Swapping side chains in a minibinder for a ribosomal subunit interface protein

The starting design is a 75-residue minibinder with three helices, and it has no dependable modelled position on its target, the ribosomal subunit interface protein from Bacteriovoracales. All structures and binding outcomes here are computed predictions, untested by experiment.

Target sequence: MKCTITFRNLDHTEALDNKIKTKSEKLTKFLGPEATIKWVCWVEKKKQYAEAIVAHKSNSFIAKAESEDLYKTMDIVLDKISGQIEHAR

Starting design: MKLSDLHSEETIDALLDFTARKIRKIIREGKGVGRRIGEVLNSVYNMFAQQVDSEKDKKEIKRELVELVREKLAQ

Each trial alters the current lead, initially the starting design, and is compared with it. Swapped positions always belong to the binder.

Problem 1. What follows from L to V at position 6, in a loop, and L to F at position 15, in the first helix? Neither leucine has a known partner.

Solution. The pair is expected to reduce affinity and is dropped. The binder still has no settled placement, so contacts cannot say why.

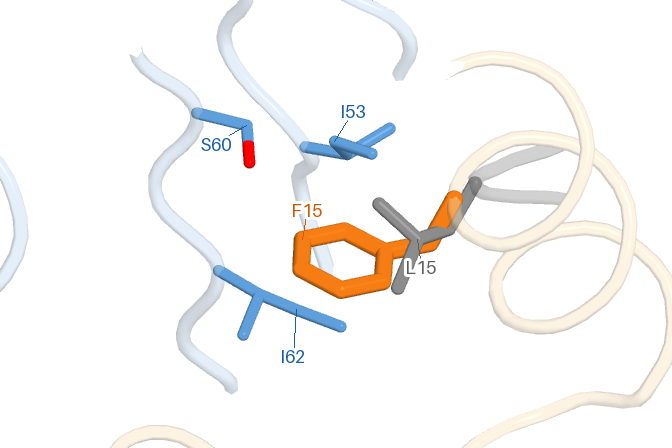
L to F at position 15, with the old side chain gray, the new one orange and target I53, S60 and I62 blue. Throughout, dashed lines are the polar contacts of just the one model drawn; the discussion ignores those that don't recur across predictions.

Problem 2. The first helix, with no established contacts, takes E to Q at position 10, L to I at position 15 and K to R at position 22. How does it fare?

Solution. Although conservative, these swaps are expected to reduce affinity. No reliable interface emerges to explain the loss.

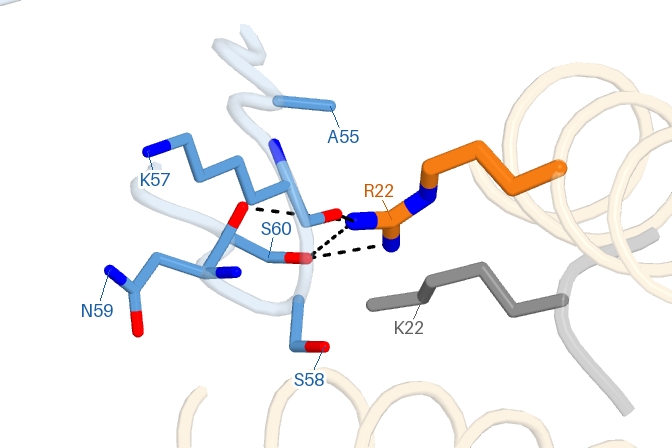
K to R at position 22, with target A55 and K57 through S60.

Problem 3. What happens with E to W at position 10, L to H at position 15 and, in the second helix, Q to H at position 50?

Solution. Reduced affinity is expected. The three new rings leave the binding mode unresolved.

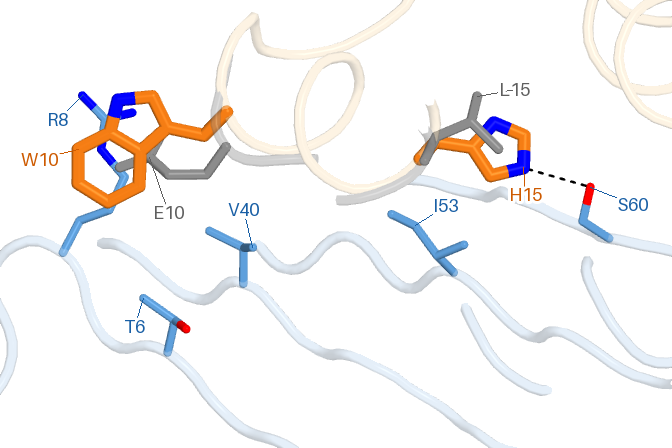
E to W at position 10 and L to H at position 15, with target R8, V40, I53 and S60.

Problem 4. Consider L to I at position 6, E to I at position 10 and, also in the first helix, A to S at position 14. What results?

Solution. Expected affinity is about the same, and placement remains uncertain. The starting design stays the current lead.

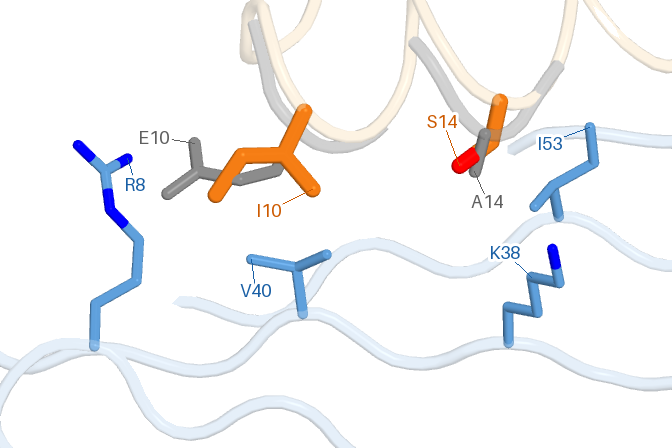
E to I at position 10 and A to S at position 14, with target R8, K38, V40 and I53.

Problem 5. Each helix takes one swap: L to V at position 15, M to Q at position 47 and E to D at position 64. What is their effect?

Solution. They are expected to leave affinity essentially unchanged. No definite contacts appear, and the swaps are not kept.

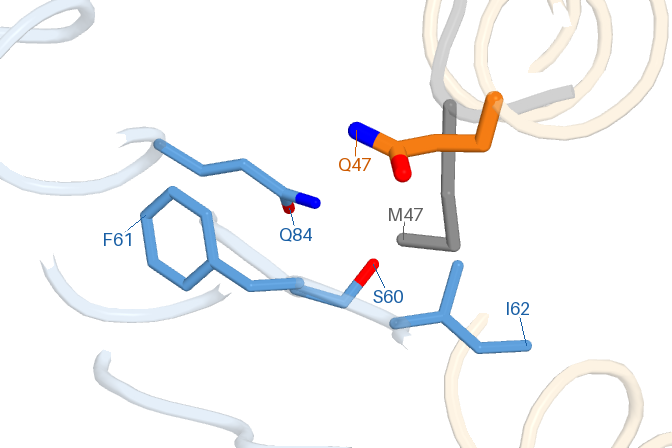
M to Q at position 47, with target S60, F61, I62 and Q84.

Problem 6. How does the design respond to E to D at position 10, K to D at position 22 and, in the second helix, S to D at position 43?

Solution. This trial is expected to reduce affinity. Aspartate forms helices poorly, which may contribute, but there is no trustworthy interface to inspect.

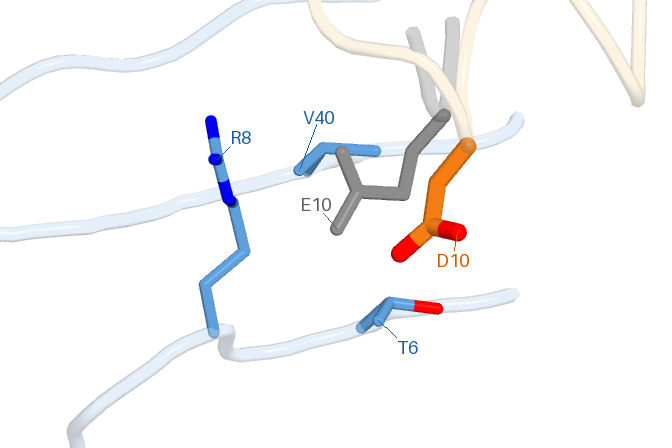
E to D at position 10, with target T6, R8 and V40.

Problem 7. What does L to W at position 15 do alone?

Solution. Tryptophan is expected to reduce affinity, so the starting design remains. The position may not tolerate such bulk, though without a settled placement that is a guess.

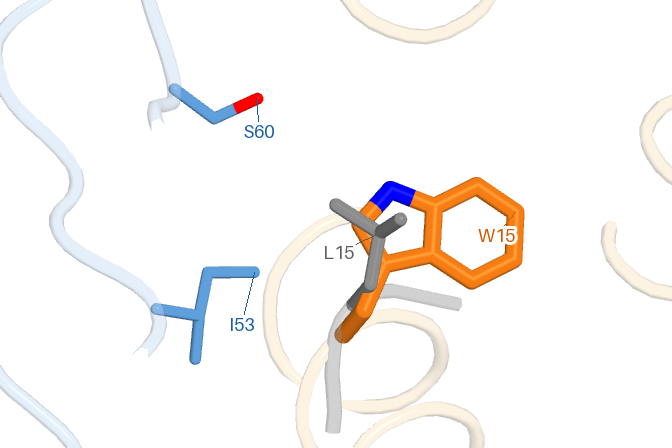
L to W at position 15, with target I53 and S60.

Problem 8. What comes of H to F at position 7, in the loop, with L to V at position 15? Neither old residue has an assignable contact.

Solution. The pair is expected to enhance affinity greatly and gives the new current lead. The binder now settles on the target's strands, with F7 against target E51, I62, A63 and K64, and V15 against target I53. Phenylalanine plausibly covers I62 and the aliphatic stems of the charged residues, while compact valine suits I53. Valine appeared in trial 5 without a gain, which points toward F7, but neither swap is isolated.

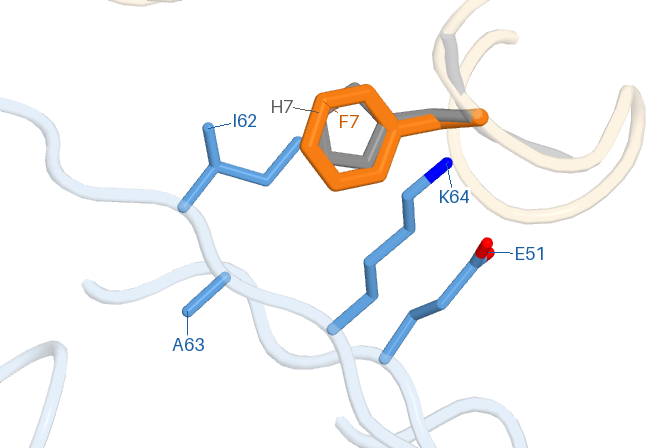
H to F at position 7, with target E51, I62, A63 and K64.

Problem 9. Binder L6 hydrogen-bonds through its backbone to target K64. E10 lies against target R8 and V40, forming a salt bridge with R8, and F18, in the first helix, rests on target I53. What follows from L to F at position 6, E to Q at position 10 and F to D at position 18?

Solution. The set is expected to reduce affinity and is discarded. F6 keeps the backbone bond and Q10 the packing, but the salt bridge disappears. D18 only grazes target K38, which binder A14 no longer leans on. Losing the charge pair, the nonpolar contact at 18, or both could explain the result.

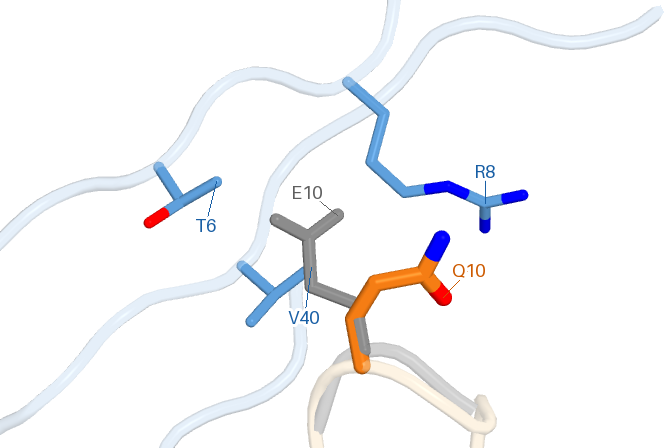
E to Q at position 10, with target T6, R8 and V40.

Problem 10. In the second helix, M47 lies across target S60, F61 and I62, Q50 has no lasting partner, and Q51 brushes I62. What about M to Q at position 47, Q to S at position 50 and Q to L at position 51?

Solution. A reduction in affinity is expected, and the current lead stands. Q47 keeps the packing and adds hydrogen bonds to the backbone of target S60 and I62, while S50 and L51 make no steady contact. Binder F18 moves from target I53 to A55 and S60, T11 leaves I53, and S43 loses its bond to the backbone of target S58. The new bonds may not repay the cost of stripping water from glutamine, though the other swaps could be responsible.

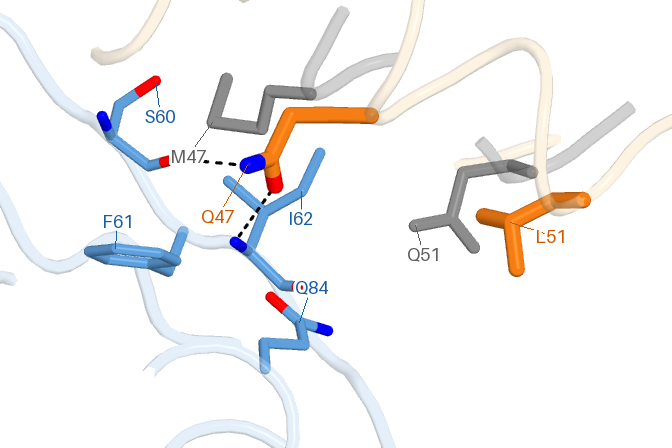
M to Q at position 47 and Q to L at position 51, with target S60, F61, I62 and Q84.

Problem 11. Binder F7 covers target E51, I62, A63 and K64, and A14 meets target K38. What do F to H at position 7 and A to V at position 14 bring?

Solution. They are expected to reduce affinity sharply and are rejected. H7 gains a hydrogen bond to E51 but loses A63, while V14 reaches target I53 as well as K38. Together with trial 8, this suggests that a nonpolar ring at 7 matters more than that bond, although V14 may share the blame.

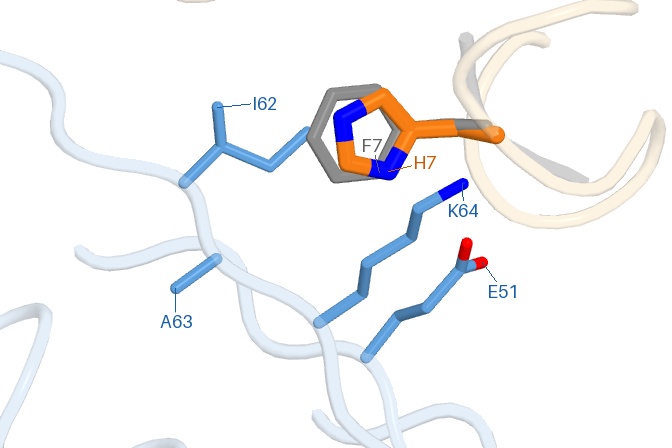
F to H at position 7, with target E51, I62, A63 and K64.

Problem 12. Binder Q51 only skims target I62. What is the effect of Q to F at position 51?

Solution. This swap is expected to enhance affinity and joins the current lead. F51 presses on target I62 and K64, probably extending the nonpolar patch around binder F7. Elsewhere, binder F18 moves from target I53 to A55 and S60, T11 leaves I53, and K22 replaces S43 in bonding to the backbone of target S58.

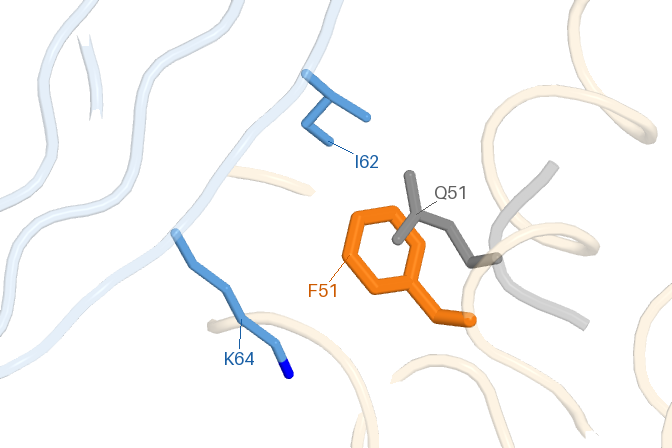
Q to F at position 51, with target I62 and K64.

Problem 13. Binder F18 now sits against target A55 and S60. How does F to L at position 18 fare?

Solution. Enhanced affinity is expected, so leucine is carried forward. L18 contacts only A55, but binder T11 regains target I53 and K22 gains a hydrogen bond to target S60. In this setting, a smaller nonpolar side chain may let its neighbours settle closer.

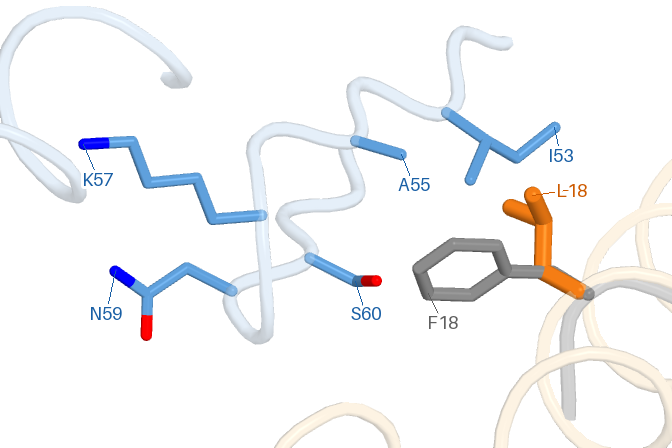
F to L at position 18, with target I53, A55, K57, N59 and S60.

Problem 14. Binder K59, in the third helix, has no persistent target contact. What does K to R at position 59 do?

Solution. No appreciable change in affinity is expected, and the swap is not adopted. R59 also finds no partner, so preserving a charge away from the interface presumably matters little.

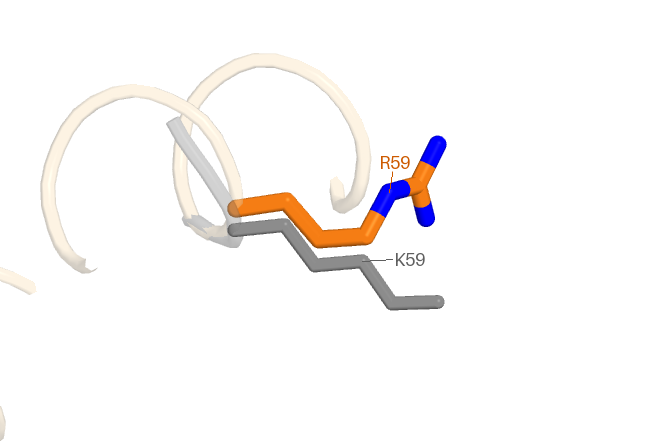
K to R at position 59, with no target residue near enough to draw.

Problem 15. Binder A14 lightly touches target K38 and I53, and Q50 grazes target I62 and Q84. What results from A to E at position 14 and Q to I at position 50?

Solution. Together they are expected to reduce affinity, and neither is kept. E14 lies against K38 and I53 and forms a salt bridge with K38, I50 merely brushes Q84, and binder L18 loses target A55. A charge beside nonpolar I53, or the lost packing, may outweigh the bridge.

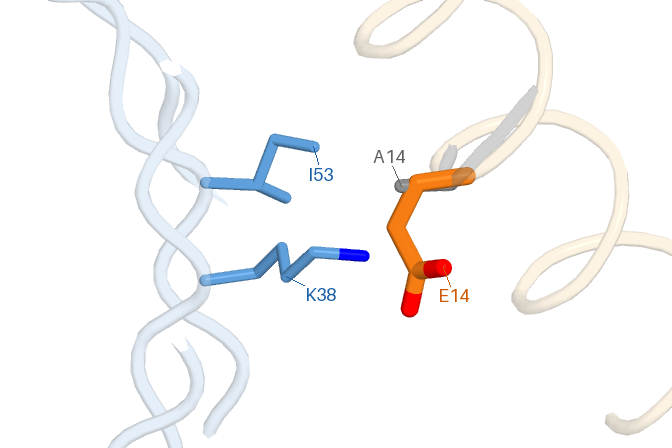
A to E at position 14, with target K38 and I53.

Problem 16. Binder L18 rests on target A55. K22 lies against target S58 and hydrogen-bonds to its backbone and to S60, while F48, in the second helix, leans on target I62. What follows from L to F at position 18, K to Q at position 22 and F to L at position 48?

Solution. The combination is expected to enhance affinity and becomes the current lead. F18 spreads over target A55, S58, N59 and S60. Q22 only skims target K57 and S58, L48 scarcely reaches I62, and binder T11 leaves target I53. Since leucine outdid phenylalanine in trial 13, the preference at 18 seems to depend on context. The accompanying swaps may make room for the ring, but none can be credited alone.

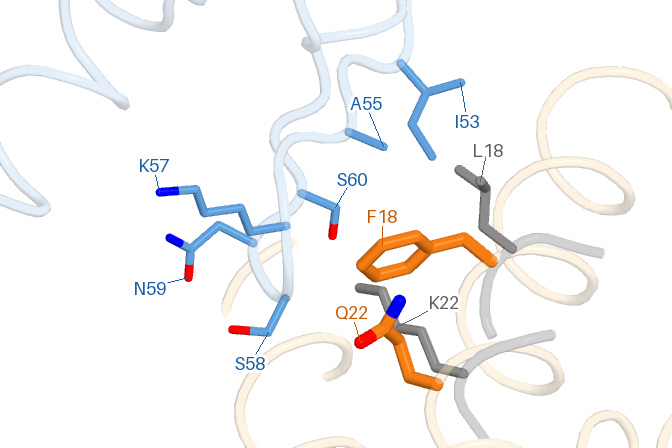
L to F at position 18 and K to Q at position 22, with target I53, A55 and K57 through S60.

Problem 17. Binder V15 sits on target I53. What happens with V to Q at position 15?

Solution. Glutamine is expected to reduce affinity, so valine stays. Q15 keeps I53 and hydrogen-bonds to target S60, binder T11 gains packing with target E51, and Q22 bonds to the backbone of target S58. However, binder M47 loses S60 and F51 loses target K64. The longer polar side chain may disturb the second helix's packing.

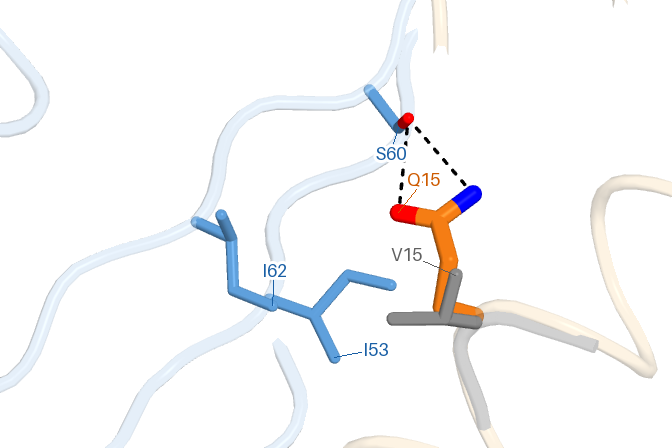
V to Q at position 15, with target I53, S60 and I62.

The best design overall comes from trial 16. It carries H to F at position 7, L to V at position 15, K to Q at position 22, F to L at position 48 and Q to F at position 51. Its interface is confidently predicted, and these swaps together are expected to enhance affinity greatly over the start.

Final design: MKLSDLFSEETIDAVLDFTARQIRKIIREGKGVGRRIGEVLNSVYNMLAQFVDSEKDKKEIKRELVELVREKLAQ

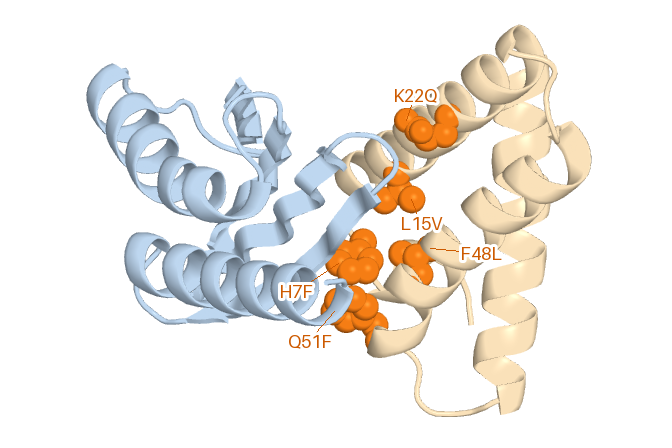
The whole final complex, with the target pale blue, the binder pale orange and side chains that differ from the start as orange spheres.

The predictions favor nonpolar coverage of this target's strands: phenylalanines at binder positions 7 and 51 over target I62 and K64, a compact valine at 15 on target I53, and methionine at 47 across target S60 to I62. Position 18 suits a hydrophobic residue near target A55, either leucine or phenylalanine according to its surroundings.

Polar contacts complete the modelled interface, though none is tested in isolation. Binder E10 pairs with target R8, binder S8 and T11 hydrogen-bond to target E51, S8 also rests on target W42, and the backbone of binder L6 bonds to target K64.

The predictions disfavor tryptophan or glutamine at 15 and, on evidence from combined swaps, histidine at 7 and aspartate at 18. Above all, they argue against giving up nonpolar packing for an extra hydrogen bond or salt bridge.